# Sequence changes in a nanobody against a DUF5655 domain

An arginine on a surface strand marks this site. Its long, positively charged side chain stands among other arginines, with a proline and a histidine just beyond it and a greasy patch nearby. A binder therefore faces both positive charge and oily surface. The target is a DUF5655 domain-containing protein from Nitrososphaeria, and the binder is a nanobody. The structures and outcomes below were all computed; none was measured in the laboratory.

Target sequence: MSKFGFYPEKSGISFESHLEGLEEQTRALLLNLRTFIKSLGDNVIEEPRPHRIAYAKSLNFRIFVDVQPKDDSLIISIRKGRTDPLITCIVKSPSELEVIKVQISEAYSKIK

Starting nanobody sequence: EVQLVESGGGLVQAGGSLRLSCVASGISIDDLNLAWYRQPPGNERDWVATIWHDRTDYADSVKGRFTVSRDNAKNTLYLQMNSLEPEDTATYYCWDQFLDIWGQGTLVTVSS

Structure prediction before any mutation:
């Protein structure tokens, strides 16, 4: 029963569970990113999953950004439109995060 | 490498039931953004059902007859189809909206 114990069977997955095991810098990036994404609108749905956090618009439940926290980085994938290529970036710094926020804003605006 | 494989299709009499499976590989099914689509012979693909974190949406034509469920141990999404009608005849596909990945499809034929 160490701190590396088993995953909860089905209901232990939360945003907070994704903070576990992250380096302090990565934890700060994730918290910053979360605040930004949720600020895009009241219709943003956060769906924590076993290995990632998905964000969708509530009306159509279209996922526009997906965040995979790793020990020392965030892997961020962005879907702007159905026919647009998926954009995937590895973010390790606040300056990189600020660049990706622009792409996330565009995806939020464009996804229908 | 993420793949989706459907199975469980076949010939069934009107009023009968079938359960389709969509097995995911290369990723946990709980990390996917899955939907069921179907393509009737000679027609375009039609949306059938989408599964979210804790809700499922269905097309009006299948509500009350079709049910989506998951089995995480088998990394499988199911479509339980009851009270089948000849109009349900189609190739059924599993699709991930965010990755834009389709399975190969499984044929369901409902006879009068």
């Amino acid at each position: 029963m160490s701190k590396f114990g088993f995953y909860p069977e089905k209901s232990g997955i939360s945003f907070e569970s994704h903070l576990e095991g992250l380096e302090e810098q990565t934890r700060a990036l994730l918290l910053n990113l979360r605040t930004f994404i949720k600020s895009l609108g009241d219709n943003v749905i956060e769906e924590p999953r076993p290995h990632r956090i998905a964000y969708a618009k509530s009306l159509n439940f279209r996922i526009f950004v997906d965040v995979q926290p790793k020990d020392d980085s965030l892997i961020i994938s962005i879907r702007k439109g159905r026919t647009d290529p998926l954009i995937t970036c590895i973010v390790k710094s606040p300056s990189e995060l600020e660049v990706i926020k622009v792409q996330i804003s565009e995806a939020y605006s464009k996804i229908k | 490498e993420v793949q989706l494989v459907e199975s469980g299709g076949g010939l069934v009499q009107a009023g009968g039931s079938l359960r389709l499976s969509c097995v995911a590989s290369g990723i946990s099914i709980d990390d996917l953004n899955l939907a069921w689509y179907r393509q009737p012979p000679g027609n375009e693909r039609d949306w059938v059902a989408t599964i979210w974190h804790d809700r499922t949406d269905y097309a009006d034509s299948v509500k009350g007859r079709f049910t989506v469920s998951r089995d995480n141990a088998k990394n499988t999404l199911y479509l339980q189809m009851n009270s089948l009608e000849p109009e349900d005849t189609a190739t059924y596909y599993c699709w991930d909206q965010f990755l834009d990945i389709w399975g190969q499809g499984t044929l369901v034929t409902v006879s009068s």

Residues are numbered sequentially along each chain, not by an antibody scheme. The arginine described above is target Arg49. In the starting model, the first binding loop (CDR1) lay near Arg49, Pro50, His51 and Arg52. The second (CDR2) met Glu47 and Phe61, and the third (CDR3) covered Ile63 and its surroundings. "The parent sequence" means the best design so far, against which each step was compared.

## 1. Leu32 to Trp, Arg55 to Tyr, Gln97 to Trp

The first step combined three substitutions, one in each binding loop. Binder Leu32 made a backbone hydrogen bond to target Arg49, and Arg55 lay against Phe61. The side chain of Gln97 rested on Arg62 and hydrogen-bonded to the backbone of Ile63.

The triple variant was predicted to bind far worse, and the parent sequence stayed as it was. The model found no dependable placement, so no new contacts could be read. The bulk of two added tryptophans may have been hard to accommodate, though the step does not separate the three changes.

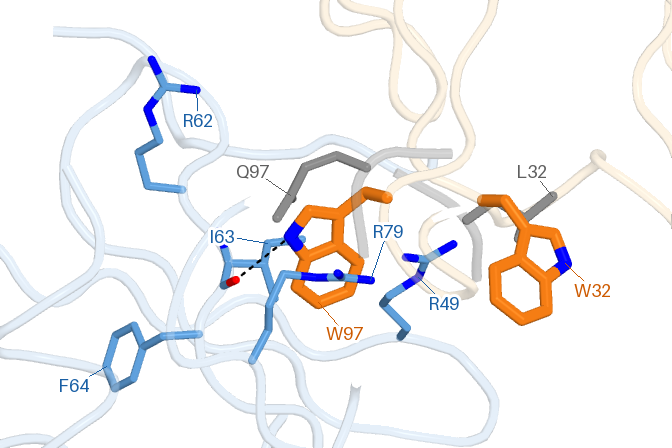
Close-up of Gln97 to Trp and Leu32 to Trp, with the old side chains gray, the new ones orange and target residues including Arg49, Arg62 and Ile63 blue. The close-ups each come from a single predicted structure, whose polar contacts are dashed; the discussion ignores those that don't recur across predictions.

## 2. His53 to Phe, Phe98 to Tyr

His53, in CDR2, touched target Glu47 and made a backbone hydrogen bond to it. Phe98, in CDR3, lay over Ile63, Val65, Asp66, Ser77, Arg79 and Leu86, with a backbone hydrogen bond to Arg79.

This pair ranked far worse than the parent sequence and was not kept. Its position on the target could not be assigned reliably. One possible reason is that tyrosine's added hydroxyl brought polarity to a largely greasy contact, but His53 had changed too.

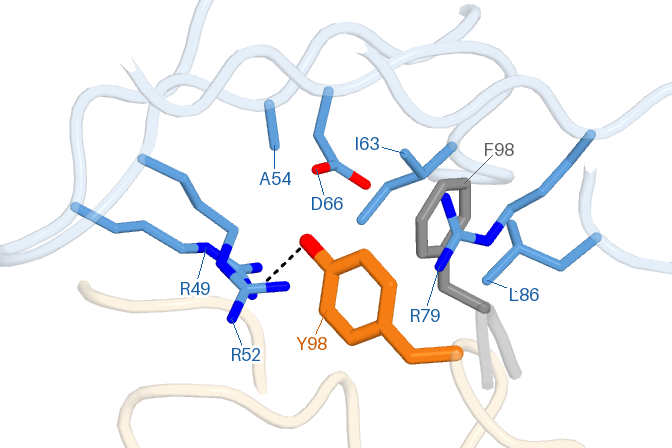
Close-up of Phe98 to Tyr, with target residues including Ile63, Asp66, Arg79 and Leu86.

## 3. Ile27 to Val, Trp52 to Tyr

Ile27 sat at the edge of CDR1 and only grazed target Arg52. Trp52, in CDR2, lay against Phe61.

The double variant underperformed the parent sequence in silico by a large margin, and neither substitution was carried forward. Again the model gave no trustworthy interface. Tyrosine is still aromatic, but its hydroxyl may have been unwelcome beside Phe61. That remains a guess, since Ile27 changed at the same time.

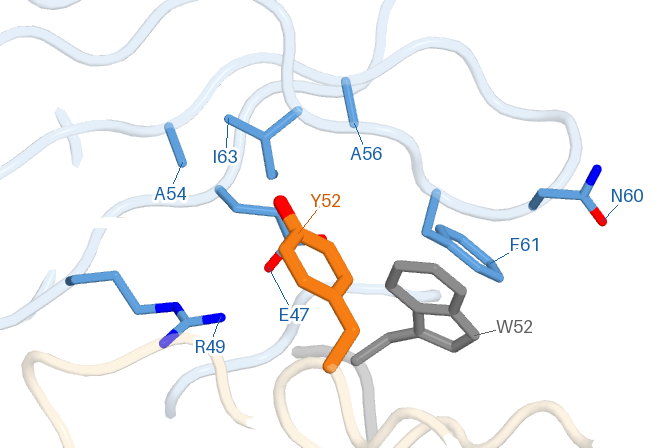
Close-up of Trp52 to Tyr, with target residues including Glu47, Ala56, Phe61 and Ile63.

## 4. Asp30 to Asn, Asn33 to Leu, Leu99 to Pro

Asp30 and Asn33 belong to CDR1, where they touched target Pro50 and Ile63 respectively. Leu99, in CDR3, came only lightly into contact with Arg79 and Leu86.

With all three changed, the nanobody was predicted to bind far worse, so the parent sequence was retained. No settled arrangement emerged from which to read replacement contacts. Losing the negative charge of Asp30 in an arginine-rich neighborhood may have contributed; the other two changes could matter as much.

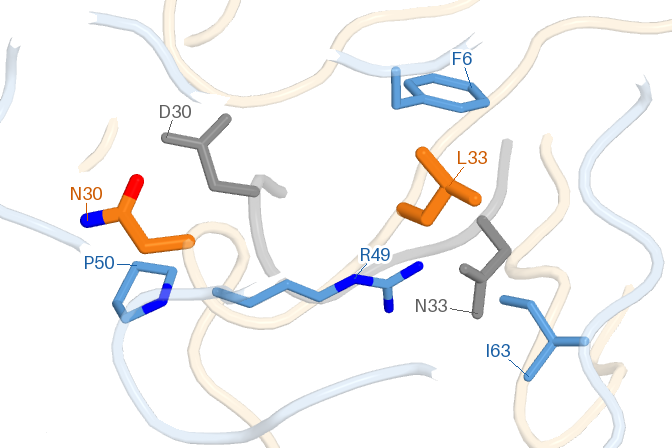
Close-up of Asn33 to Leu and Asp30 to Asn, with target residues Phe6, Arg49, Pro50 and Ile63.

## 5. Asp30 to Gln, Asp31 to Asn, Leu99 to Pro

Asp30 again started against Pro50, and Leu99 at the margin of Arg79 and Leu86. Asp31 was far more engaged. It formed a salt bridge with target Arg52, hydrogen-bonded to His51 through its side chain and to Arg49 through its backbone, and lay against His51 and Arg52.

The variant ranked far worse, leaving the parent sequence unchanged. Its interface could not be resolved with confidence. Asparagine is close to aspartate in size but carries no charge, so it cannot keep the salt bridge to Arg52. This probably hurt, alongside whatever the other substitutions did.

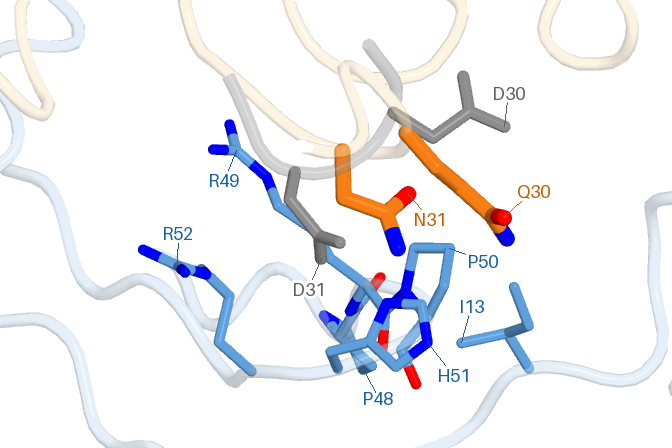
Close-up of Asp31 to Asn and Asp30 to Gln, the variant laid onto the earlier design's pose, with target residues including Arg49, Pro50, His51 and Arg52.

## 6. Asp30 to Glu, Asp31 to Ser, Arg55 to Lys

Here Asp30 and Arg55 were exchanged for residues of the same charge, while Asp31 became a small neutral one. The old contacts were those already described: Asp30 with Pro50, Asp31 with Arg49, His51 and Arg52, and Arg55 with Phe61.

In silico the variant fell far short of the parent sequence, which remained in place. The prediction offered no clear new contacts. Serine cannot form the salt bridge that Asp31 made with Arg52, a likely part of the loss, although no single change was isolated.

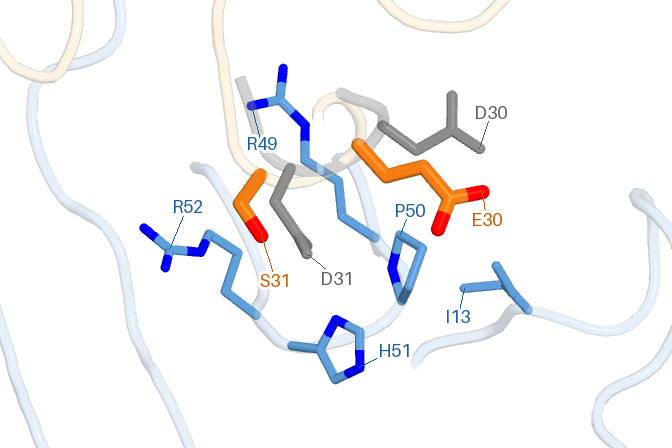
Close-up of Asp31 to Ser and Asp30 to Glu, the variant laid onto the earlier design's pose, with target residues including Arg49, Pro50, His51 and Arg52.

## 7. Leu32 to Thr, Leu99 to Val

Leu32 contributed its backbone hydrogen bond to target Arg49, and Leu99 its light touch on Arg79 and Leu86.

Despite these modest contacts, the double variant was predicted to bind far worse and was set aside. The modelled complex was too uncertain for contacts to be assigned. The earlier contacts do not explain so large a drop: threonine also has a backbone to offer, and Leu99 was only marginally involved.

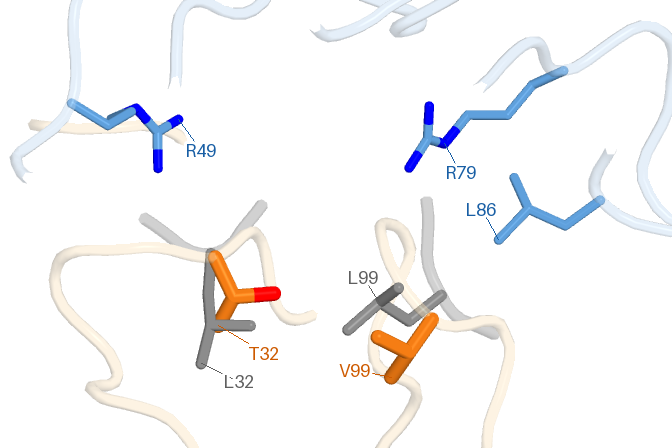
Close-up of Leu32 to Thr and Leu99 to Val, with target residues Arg49, Arg79 and Leu86.

## 8. Asp30 to Lys, Arg55 to Trp, Asp100 to Glu

Asp30 rested on Pro50 and Arg55 on Phe61. Asp100, late in CDR3, only skimmed target Arg79 and Arg82.

The result ranked far worse than the parent sequence, and nothing was carried forward. No replacement contacts could be assigned with any assurance. Lysine reverses the charge of Asp30 near several target arginines, so repulsion is a plausible contributor. The accompanying changes prevent a firmer conclusion.

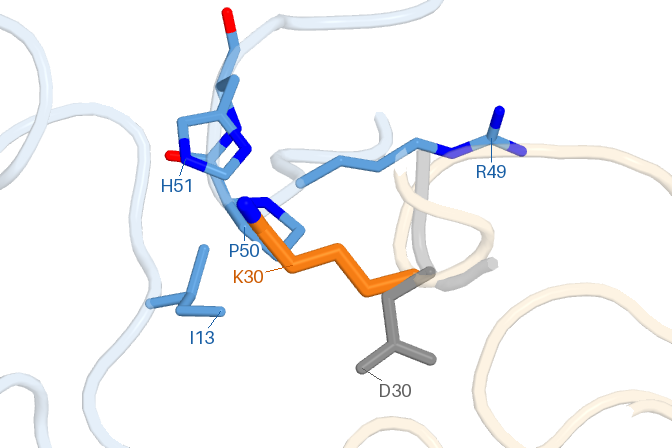
Close-up of Asp30 to Lys, the variant laid onto the earlier design's pose, with target residues Ile13, Arg49, Pro50 and His51.

## 9. Trp52 to Ile, Gln97 to Arg

Trp52 lay against target Phe61. Gln97 touched Arg62 and used its side chain to hydrogen-bond to the backbone of Ile63.

The pair was predicted to bind worse, so the parent sequence was kept. This time an interface could be read, though the nanobody had shifted. Ile52 still met Phe61, while Arg97 hydrogen-bonded to the backbone of Asn60 instead of Ile63. Like charges on Arg97 and target Arg62 may have favored the move, but the loss belongs to the pair.

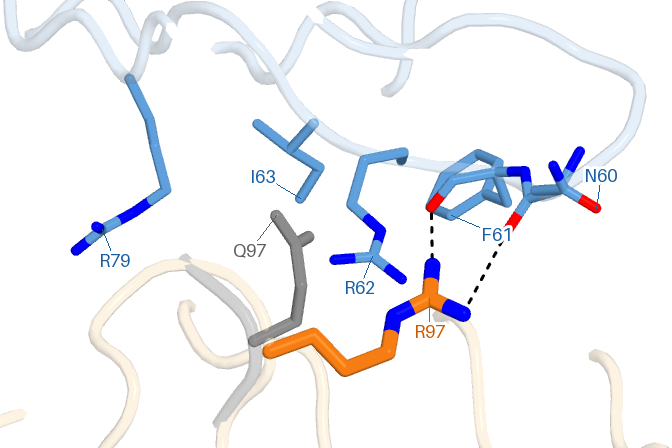
Close-up of Gln97 to Arg, with target residues Asn60, Phe61, Arg62, Ile63 and Arg79.

## 10. Asn33 to Asp, Phe98 to Ile, Leu99 to Ile

Asn33 contacted target Ile63 from CDR1. Phe98 covered the broad patch from Ile63 to Leu86, and Leu99 brushed its edge.

Together the changes left the nanobody ranking far worse, and the parent sequence stood. The new interface was left undefined. Isoleucine is greasy but smaller than phenylalanine and not aromatic, so it may have covered the patch less fully. The other two substitutions may also have contributed.

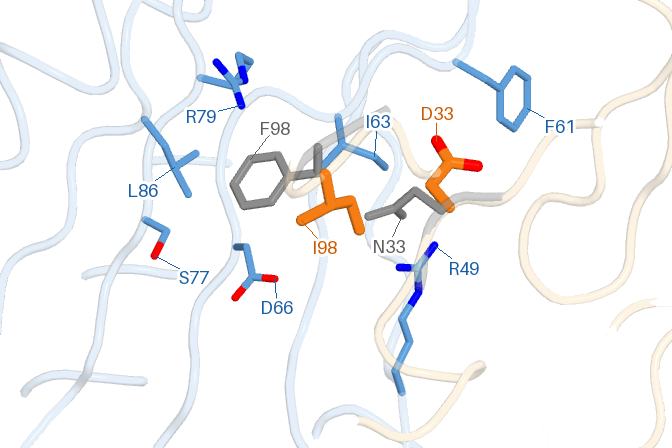
Close-up of Phe98 to Ile and Asn33 to Asp, the variant laid onto the earlier design's pose, with target residues including Arg49, Ile63, Arg79 and Leu86.

## 11. Asp54 to Pro, Asp100 to Ala

Asp54, in CDR2, had no consistent contact with the target, and Asp100 only skimmed Arg79 and Arg82.

The variant ranked about level with the parent sequence and was not adopted. Pro54 now lay against target Phe61, while Ala100 retained just a faint touch on Arg79. Both positions had been peripheral, which may be why changing them together made little difference.

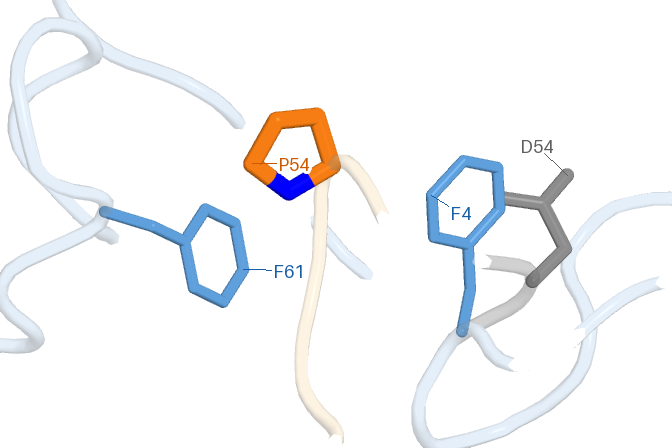
Close-up of Asp54 to Pro, the old binder laid onto the new pose, with target residues Phe4 and Phe61.

## 12. Ser28 to Asp, Trp52 to Phe, His53 to Gly

Ser28, in CDR1, only brushed target His51. Trp52 lay against Phe61, while His53 touched Glu47 and made a backbone hydrogen bond to it.

This combination outperformed the parent sequence in silico, and all three substitutions entered the new parent sequence. Phe52 now met Ile45, Glu47, Ala56, Phe61 and Ile63, and Asp28 rested on His51. Gly53 kept only faint contact with Lys10 and Glu47. The smaller aromatic ring at position 52 may have suited the greasy patch better, though the improvement belongs to the three changes jointly.

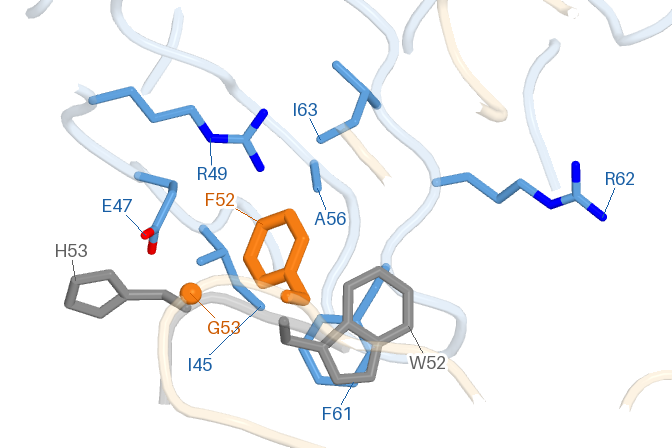
Close-up of Trp52 to Phe and His53 to Gly, with target residues including Ile45, Glu47, Ala56, Phe61 and Ile63.

## 13. Asn33 to Asp, Arg55 to Tyr

In the new parent sequence, Asn33 hydrogen-bonded to target Arg49 and touched Ile63. Arg55 still lay against Phe61.

The double variant was predicted to bind far worse and was dropped. Asp33 did form a salt bridge with Arg49 and kept Ile63, and Tyr55 kept Phe61. Elsewhere, however, Asp28 lost His51, Asp31 lost its salt bridge with Arg52, and Gln97 lost Arg62. The new charge pairing apparently did not make up for those losses.

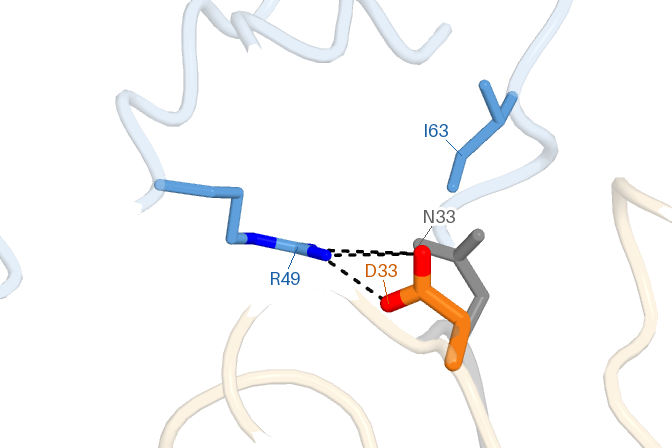
Close-up of Asn33 to Asp, with target residues Arg49 and Ile63.

## 14. Phe52 to Trp, Phe98 to Lys

Phe52 covered Ile45, Glu47, Ala56, Phe61 and Ile63. Phe98 lay across Ile63, Val65, Asp66, Ser77, Arg79 and Leu86, with its backbone hydrogen bond to Arg79.

Changing both put the nanobody far below the parent sequence in the ranking, and Phe52 and Phe98 were retained. No interpretable interface resulted. Lysine replaces an aromatic ring with a positive charge near target Arg79, a likely handicap, but the step does not isolate it from the change at position 52.

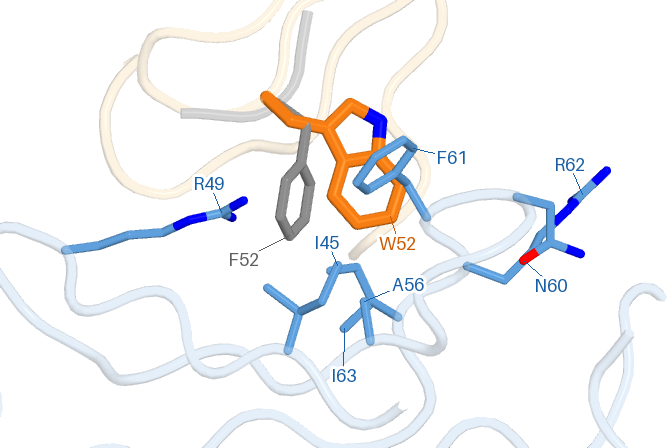
Close-up of Phe52 to Trp, the variant laid onto the earlier design's pose, with target residues including Ile45, Ala56, Phe61 and Ile63.

## 15. Asp31 to Ala, Asn33 to Asp

Asp31 held Arg52 in a salt bridge, hydrogen-bonded to Arg49 and His51, and touched Pro50. Asn33 hydrogen-bonded to Arg49 and lay against Ile63. The pair of substitutions moved the acidic group from position 31 to position 33.

The outcome was a worse predicted binder, and the parent sequence was unchanged. Asp33 made salt bridges with both Arg49 and Arg52 and kept Ile63, while Ala31 offered a backbone hydrogen bond to Arg52. The nanobody also shifted: Trp47 and Thr50 gained contacts around Asn60 and Phe61, but Asp28, Asp30 and Leu32 lost theirs with His51, Pro50 and Arg49. An acid at position 33 seemingly could not stand in fully for Asp31.

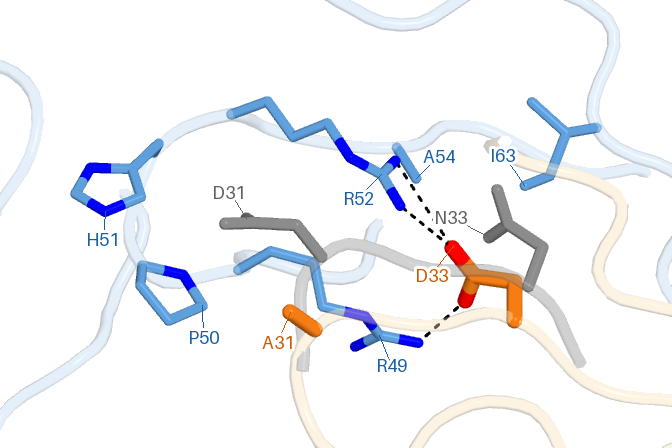
Close-up of Asp31 to Ala and Asn33 to Asp, with target residues including Arg49, Pro50, His51, Arg52 and Ile63.

## 16. Asp31 to Leu, Asp54 to Phe

Asp31 had the same dense contacts with Arg49, Pro50, His51 and Arg52. Asp54 had no lasting contact with the target.

The variant underperformed in silico by a wide margin, so both aspartates stayed. The model could not place it convincingly. Leucine has no charge with which to hold Arg52, a probable part of the problem; the effect of Phe54 cannot be separated.

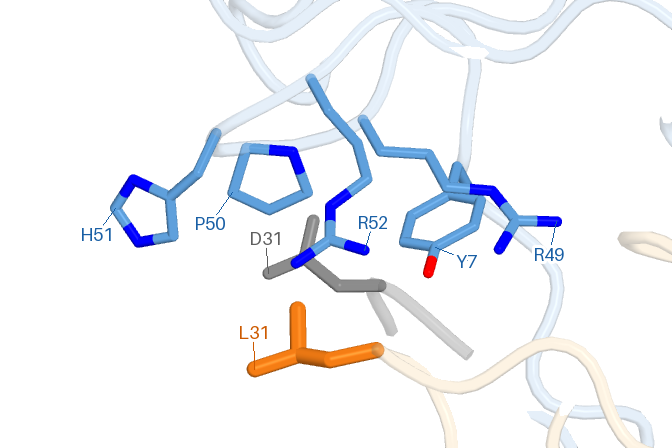
Close-up of Asp31 to Leu, with target residues Tyr7, Arg49, Pro50, His51 and Arg52.

## 17. Asp28 to Met, Asn33 to Ser

Asp28, introduced in step 12, rested on His51. Asn33 hydrogen-bonded to Arg49 and touched Ile63.

The pair ranked better than the parent sequence, and both substitutions were carried forward. Met28 reached Pro50 as well as His51. Ser33 kept the hydrogen bond to Arg49 but gave up Ile63, which Gln97 now touched while losing Arg62. Binder Arg70 also no longer sat close to the like-charged target Lys10. Methionine's longer, greasy side chain may suit Pro50, but the gain cannot be divided between the two changes.

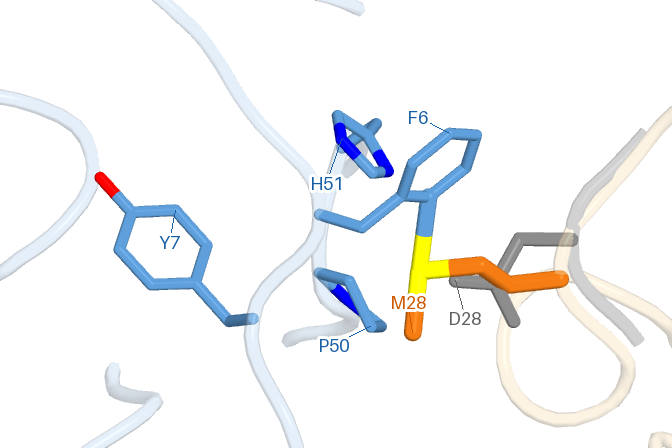
Close-up of Asp28 to Met, with target residues Phe6, Tyr7, Pro50 and His51.

## The resulting sequence

The best design overall was the one from step 17. It differs from the start by Ser28 to Met, Asn33 to Ser, Trp52 to Phe and His53 to Gly. It ranked far better than the starting sequence, and its modelled interface is moderately confident.

Final nanobody sequence: EVQLVESGGGLVQAGGSLRLSCVASGIMIDDLSLAWYRQPPGNERDWVATIFGDRTDYADSVKGRFTVSRDNAKNTLYLQMNSLEPEDTATYYCWDQFLDIWGQGTLVTVSS

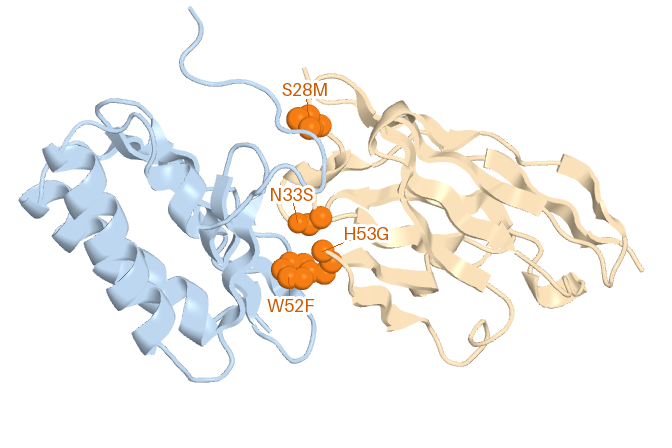
The whole final complex, with the target pale blue, the binder pale orange and the side chains that differ from the start shown as orange spheres.

## What this target wants from a binder

Every step changed at least two residues, so these lessons describe what the predictions favor, not the proven effect of any one residue.

The clearest demand is for negative charge facing Arg49 and Arg52. Asp31 meets it, and every step that replaced it, with Asn, Ser, Ala or Leu, ranked worse. Moving the acid to position 33 did not compensate. There, a small polar serine that hydrogen-bonds to Arg49 belongs to the best design. Asp30 is also best kept: Asn, Gln, Glu and Lys all appeared in steps that fared far worse, although Glu preserves the charge.

The second demand is for aromatic, greasy surface. Phe98 covers the patch from Ile63 to Leu86, and Tyr, Ile and Lys there all came with large predicted losses. At position 52, phenylalanine is favored over the original tryptophan, as part of a joint change; Tyr and Ile appeared in poorer steps. Position 28 favors methionine, which lies against Pro50 and His51.

Gln97 is worth keeping for its side-chain hydrogen bonds to the backbone of Phe61 and Ile63, since steps with Trp or Arg there ranked worse. Arg55 should also stay, as Tyr, Lys and Trp all came with heavy losses, even though Tyr kept contact with Phe61. Leu32 and Leu99 call for caution too, for reasons their contacts do not reveal. Glycine is accepted at position 53, and Asp54 to Pro with Asp100 to Ala was neutral, so the edges of the interface may tolerate some change.

Above all, the predictions advise against removing the acid at position 31, adding positive charge near the target's arginines, or giving up the aromatic ring at position 98.